# Editing a nanobody against a Paenibacillus WYL domain protein

The target was a WYL domain-containing protein from Paenibacillus, possibly a single domain of it. The binding site lay mainly on its β-strands, where exposed hydrophobic side chains were bordered by arginines.

Target sequence: MVANMGRYAGRTVEIVYIDRHDRITQRTVVVLGVGDGEVQAFCLRKREPRRFKLDRILAVSVPGGRRTG

Starting nanobody (VHH): QVQLQESGGGLVQAGGSLRLSCAASGRTSSIALMGWFRQAPGKEREFVAAIEGAGTDTYDADSVKGRFAISRDNAKNTVYLQMNSLKPEDTAVYYCAAMASTTSGGRGYPKEYWGQGTQVTVSS

Co-folded model of the target and the binder:
Amino acid sequence: MVANMGRYAGRTVEIVYIDRHDRITQRTVVVLGVGDGEVQAFCLRKREPRRFKLDRILAVSVPGGRRTG
Amino acid sequence: QVQLQESGGGLVQAGGSLRLSCAASGRTSSIALMGWFRQAPGKEREFVAAIEGAGTDTYDADSVKGRFAISRDNAKNTVYLQMNSLKPEDTAVYYCAAMASTTSGGRGYPKEYWGQGTQVTVSS
């Protein structure tokens, strides 16, 4: 489980996620908020809301994150 | 290139109301989502509310649900945050944000545009 998803509020991130069919997916989304064990997000490319269960998020990264070295 | 200008912040007593405005200019047709985030001293930035750039769907944080309402005036490329029943816990710098849709097939950074922020202070 990825800790402290709230720190990404307003940031575009890539989320590696295990869906209900146990398939690993990777989505680029903007994080809105975190609550009730879920991350509220929005897919800018498809212009669709996304919700991710915290316990199914495998990894989070900032695309092109050279800044953090 | 999107420029955002917030207005409407200020000092208000608990229980009061304020309306924040965010005017967008530049390449506004690329905006997929506009909204508000806030940051109180010593806290991480948190989501408040957002509205889709093409449509009427809105999204609210649980902490403001029922008290704040986001809306858009498409003729003015302006998003509003109506803030009612304000509490001291709502004290923060409120930032307007616009999230542009990247539709190119190339690899690049997503574009997030931010205003300079407007202070909202709620006194008890």

Residues are numbered sequentially along each chain, not by an antibody scheme. All structures and binding changes were predicted by computer rather than measured.

At the start, binder L33, E52 and Y59 gathered around target F42, while CDR3 residue E112 engaged target R11 and T12. The framework also took part, with binder F37, F47 and W114 covering target A9, G10 and L32. Each candidate was made from, and compared with, the best design up to that point, called the parent sequence. All edits were in the binder.

## 1. L33P

L33P put proline in CDR1, replacing a leucine that rested against target F42. Predicted binding was far weaker, and the edit was dropped. No reliable binding pose emerged; proline probably removed useful hydrophobic contact and may have distorted the backbone.

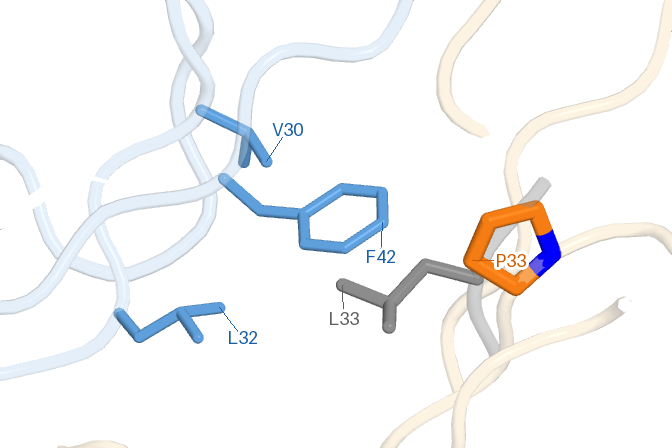
L33P, overlaid on the earlier design's pose near target V30, L32 and F42, with the old side chain gray, the new one orange and target residues blue. Only one of the repeated predictions is pictured each time, with dashes for its possible hydrogen bonds; the text goes by what most predictions agree on, which may be fewer bonds.

## 2. S29T and E112P

S29T altered a CDR1 serine that grazed target R47. E112P removed the glutamate that formed a salt bridge with target R11 and hydrogen-bonded to target T12. The modelled interface deteriorated sharply, and neither edit was kept. The complex could not be modelled with confidence. Proline's inability to make those polar contacts was a likely cause, although the edits were not separated.

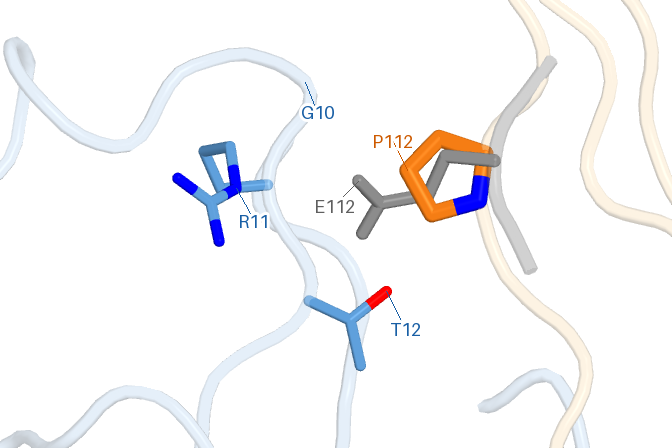
E112P, overlaid on the earlier design's pose, beside target G10, R11 and T12.

## 3. T102S

T102S trimmed a methyl group from a CDR3 residue with no consistent target contact. Predicted binding was essentially unchanged, so the parent sequence stood. Serine did not engage the target either. Elsewhere, binder E112 gained packing against target T12, and binder Y109 lost contact with target G64.

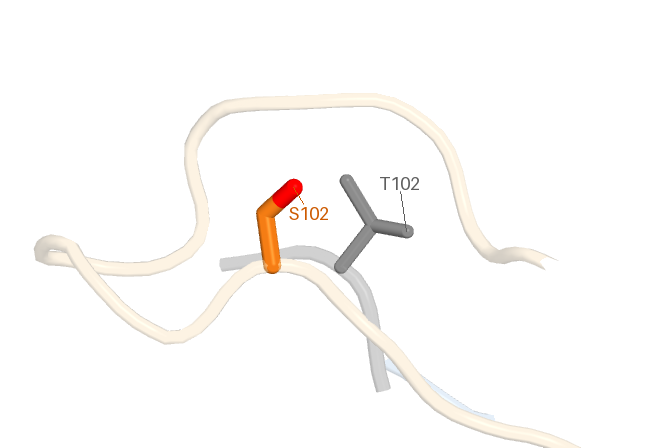
T102S, with no target residue near enough to be drawn.

## 4. Y59M

Y59M replaced a CDR2 tyrosine lying against target F42 and P49. The modelled interaction got much stronger, and this candidate became the parent sequence. Methionine touched the same residues, while binder M99 lost contact with target L44, so the contacts alone did not explain the gain. A flexible nonpolar chain may have fitted this hydrophobic patch better than a rigid ring bearing a hydroxyl.

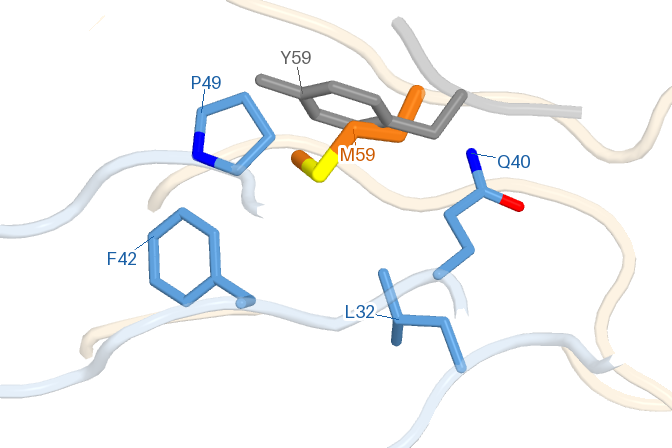
Y59M among target L32, Q40, F42 and P49.

## 5. Y109N

Y109N exchanged a CDR3 tyrosine, which in this parent sequence leaned on R66 in the target's C-terminal tail, for asparagine. The edit was predicted to diminish binding and was discarded. Asparagine made no lasting contact, probably because it lacked the reach and broad face that let a ring lie along an arginine.

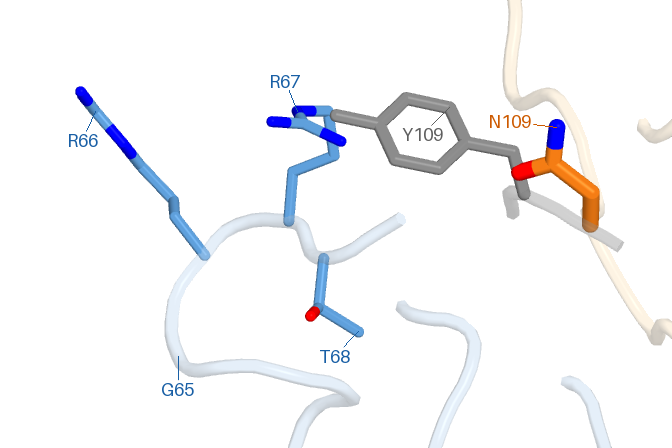
Y109N near target G65, R66, R67 and T68.

## 6. Y109H and E112R

Y109H changed the same tyrosine beside target R66, while E112R reversed the charge of the glutamate contacting target R11 and T12. Predicted binding became much weaker, and the pair was rejected. The binder's placement was uncertain. Repulsion between the new arginine and target R11 was plausible, but losing the tyrosine may also have contributed.

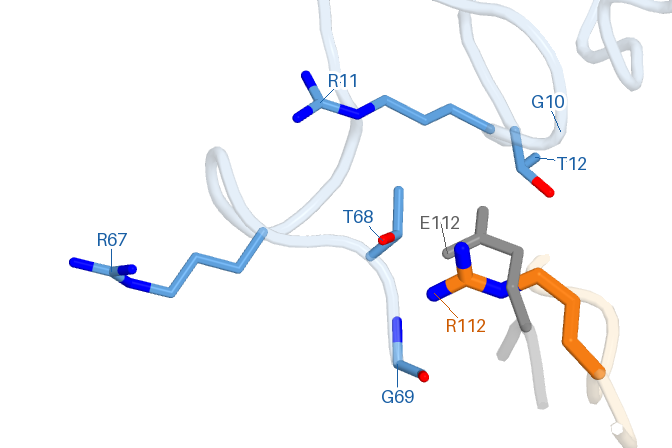
E112R with target G10, R11, T12, R67, T68 and G69.

## 7. K111V

K111V replaced a CDR3 lysine that only brushed target R67. The modelled interaction held about level, and lysine stayed. Valine touched target T68, but neither this contact nor the removal of a positive charge appeared to matter much.

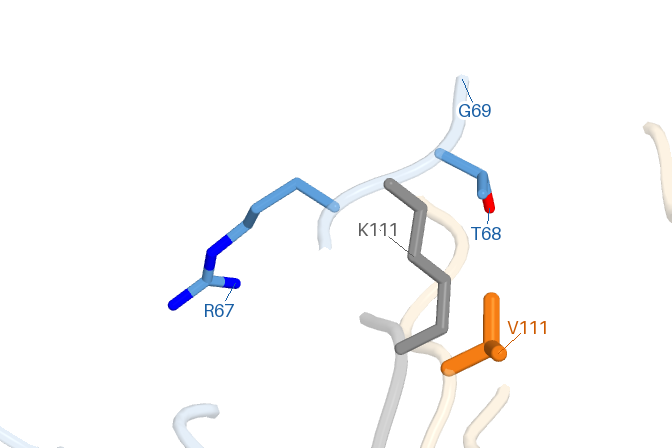
K111V beside target R67, T68 and G69.

## 8. L33F

L33F put an aromatic ring in place of the CDR1 leucine touching target F42. The modelled interface deteriorated greatly, so leucine was retained. No dependable pose was found. Since phenylalanine is also hydrophobic, size or shape seemed to be the difficulty.

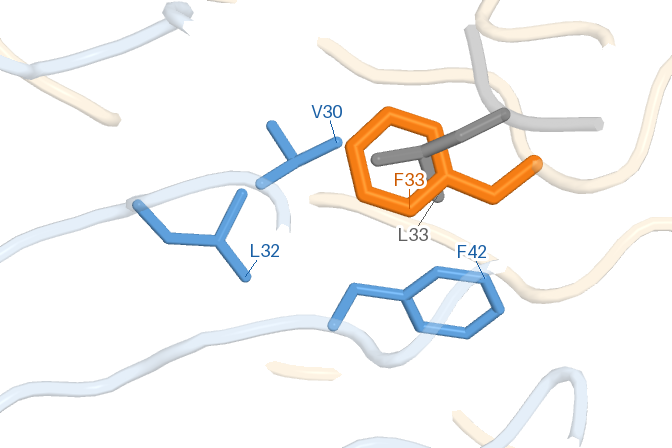
L33F near target V30, L32 and F42.

## 9. L33Y and K111H

This candidate combined L33Y, at the contact with target F42, and K111H, at the faint contact with target R67. Together they were predicted to diminish binding severely, and both were dropped. The pose was too uncertain for contacts to be read. Given the phenylalanine result, the bulky tyrosine was the likelier cause.

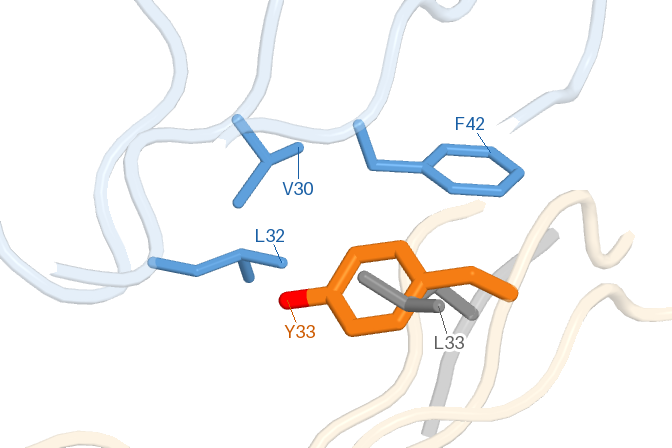
L33Y with target V30, L32 and F42.

## 10. A54R and E112D

A54R added a positive charge at a CDR2 position with no regular target contact, and E112D shortened the glutamate at target R11 and T12. The modelled interaction got far weaker, and the parent sequence stood.

The arginine found no partner. Aspartate kept the hydrogen bonds to target T12 but no longer packed against it or R11. Binder E44 also lost its hydrogen bond to target N4, and binder D62 moved away from the like-charged target D36. The shorter side chain may have shifted the binder, or the added charge may have suited this arginine-rich target poorly.

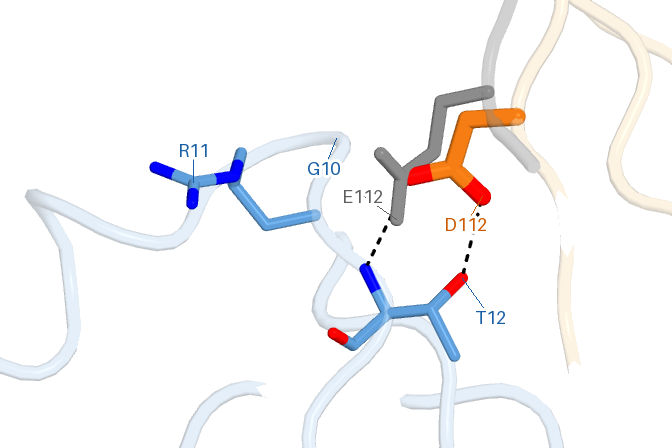
E112D beside target G10, R11 and T12.

## 11. A32V and L33W

A32V enlarged a CDR1 alanine that skimmed target F42, L44 and R47, and L33W put tryptophan at the neighbouring contact with F42. Predicted binding was far weaker, and neither edit was carried forward. The binder could not be placed reliably. Crowding by tryptophan would fit the other aromatic results, though valine's share was unknown.

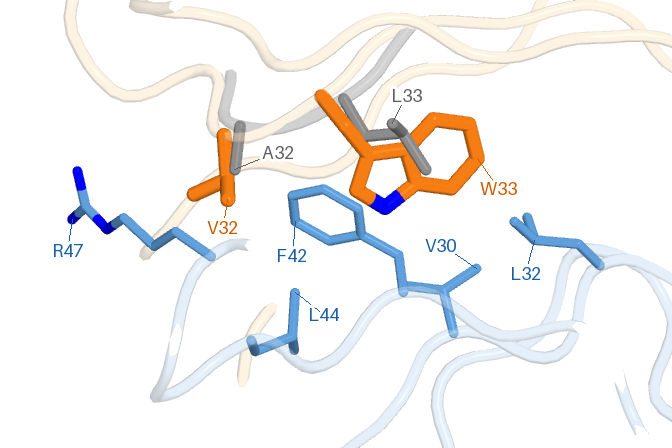
L33W and A32V near target V30, L32, F42, L44 and R47.

## 12. S104Y and G108M

S104Y and G108M enlarged two CDR3 residues, neither of which had consistently touched the target. The modelled interface improved, and both edits entered the parent sequence. Methionine reached target T28, L44 and R45, whereas tyrosine made no stable contact. The new packing was the likely source of the gain, but an effect of tyrosine on the loop's shape could not be excluded.

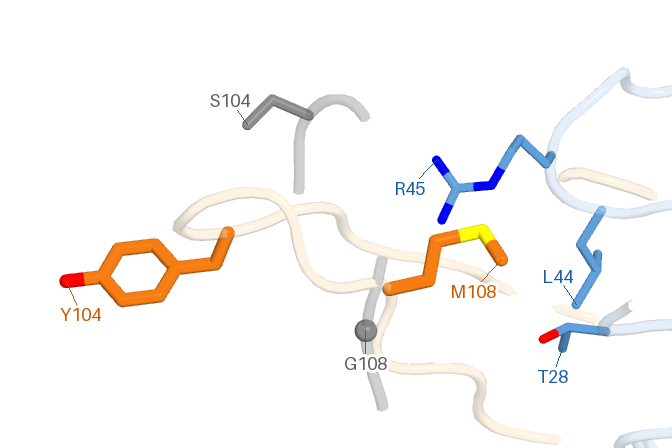
G108M and S104Y with target T28, L44 and R45.

## 13. A32Q and P110Y

A32Q lengthened the CDR1 alanine, now against target R47, and P110Y replaced a CDR3 proline resting on target T12. Predicted binding stayed about the same, and the edits were not adopted.

Glutamine touched target L44 and hydrogen-bonded to target R47, while tyrosine spread over target T12, T28 and L44. However, binder M108 lost its hold on T28 and L44. The new side chains seemed to take over surface that was already covered.

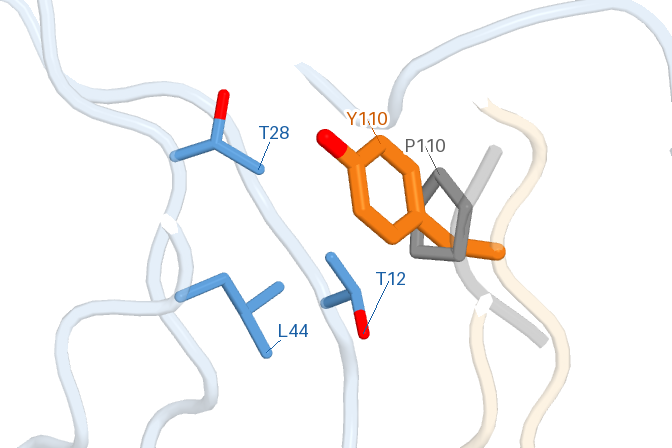
P110Y beside target T12, T28 and L44.

## 14. L33Y

L33Y was tried alone, replacing the leucine against target F42. The modelled interaction became much weaker, and the edit was rejected. No trustworthy pose emerged. Tyrosine thus did harm without any accompanying edit, probably through its bulk.

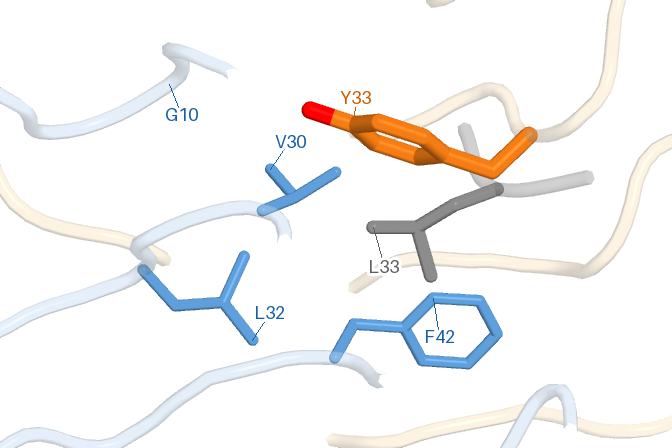
L33Y near target G10, V30, L32 and F42.

## 15. M108I and P110L

In CDR3, M108I replaced the methionine spanning target T28, L44 and R45, and P110L replaced the proline on target T12. The modelled interface deteriorated steeply, leaving the parent sequence in place. Isoleucine reached only target R45, and leucine touched target L44 instead of T12. Isoleucine's shorter reach, the loss of proline's rigidity, or both may have been responsible.

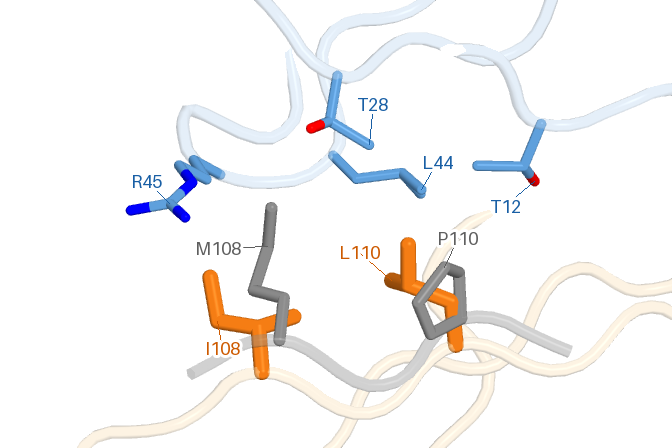
P110L and M108I among target T12, T28, L44 and R45.

## 16. L33F

L33F was repeated at the contact with target F42, now in the parent sequence carrying Y104 and M108. It was predicted to diminish binding greatly and was discarded. This time a pose was obtained, with the ring touching target V30, L32 and F42. Yet binder E44 lost its packing against target R7, as did binder F47 against target Q40. The larger ring may have levered the framework away.

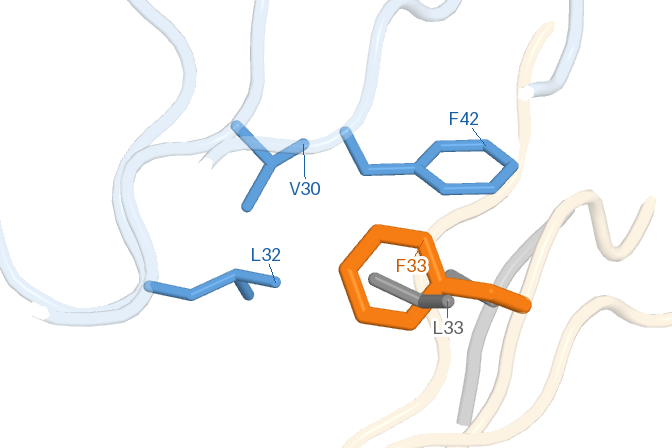
L33F beside target V30, L32 and F42.

## 17. E112N

E112N put a neutral amide in place of the glutamate that paired with target R11 and hydrogen-bonded to target T12. The modelled interaction was little changed, and glutamate was kept. Asparagine still hydrogen-bonded to T12 but lost the bond to its backbone and the contact with R11; binder E44 also slipped off target R7. The salt bridge therefore seemed dispensable, and shortening alone was unlikely to explain the A54R and E112D result.

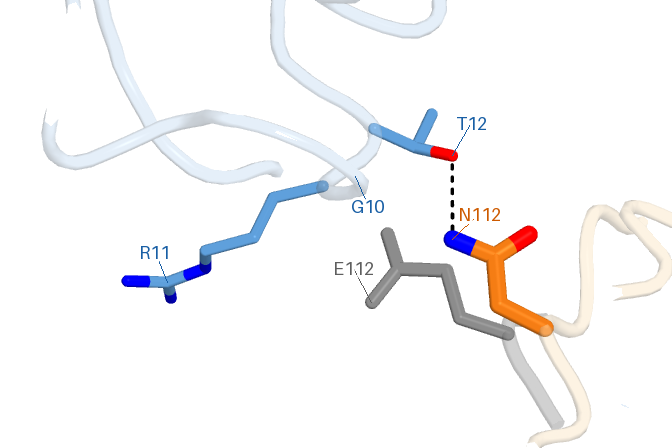
E112N with target G10, R11 and T12.

## 18. I31Y and E52N

I31Y changed a CDR1 isoleucine in glancing contact with target R47, and E52N changed a CDR2 glutamate lying against target F42. Predicted binding was weaker, and both edits were dropped.

Tyrosine made no persistent contact, while asparagine still touched F42. Binder D57 gained contact with target P49, but binder F37 and E44 lost their packing against target L32 and R7, respectively. Looser framework contacts or the loss of negative charge may have accounted for the decline.

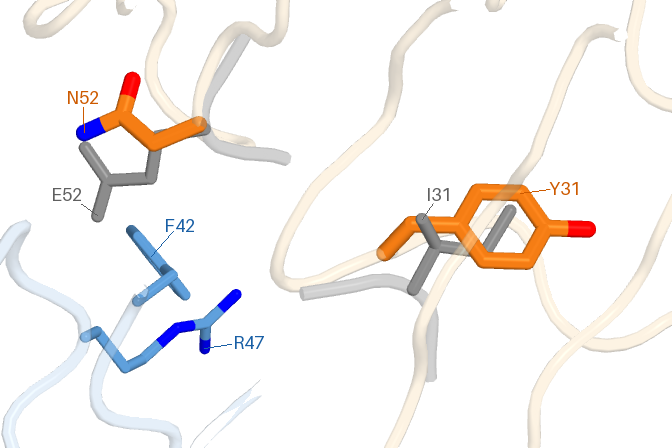
E52N and I31Y near target F42 and R47.

## The resulting design

The best design was candidate 12, carrying Y59M, S104Y and G108M. Its predicted binding was far stronger than that of the starting nanobody, and its interface was modelled with moderate confidence.

Final sequence: QVQLQESGGGLVQAGGSLRLSCAASGRTSSIALMGWFRQAPGKEREFVAAIEGAGTDTMDADSVKGRFAISRDNAKNTVYLQMNSLKPEDTAVYYCAAMASTTYGGRMYPKEYWGQGTQVTVSS

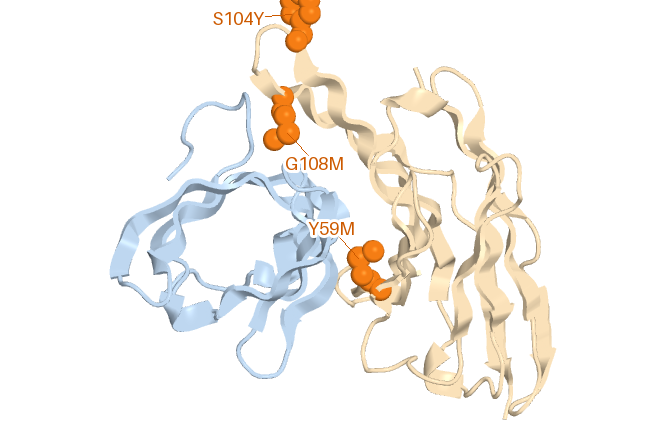
The whole final complex, with the target pale blue, the binder pale orange and side chains that differ from the start as orange spheres.

## What this target wants from a binder

The predictions favored medium-sized, nonaromatic hydrophobic side chains around target F42: leucine at binder position 33 and methionine at 59. In CDR3, they favored a long, flexible methionine at 108 to reach target T28, L44 and R45, with proline at 110 on target T12. Tyrosine at 110 was tolerated alongside A32Q. Binder position 112 suited a polar residue able to hydrogen-bond to T12, with glutamate and asparagine about equal.

Binder Y109 was preferred to asparagine, whereas the single edits at 102 and 111 made little difference. The binder's framework residues F37, E44, R45, F47 and W114 supplied much of the remaining interface, though they were never edited.

The predictions argued most clearly against proline or an aromatic ring at binder position 33. They also disfavored candidates with proline, arginine or aspartate at 112, and the pairs M108I with P110L and I31Y with E52N, although none of those edits was tested alone. Extra contacts from larger side chains brought no predicted benefit when they displaced existing ones.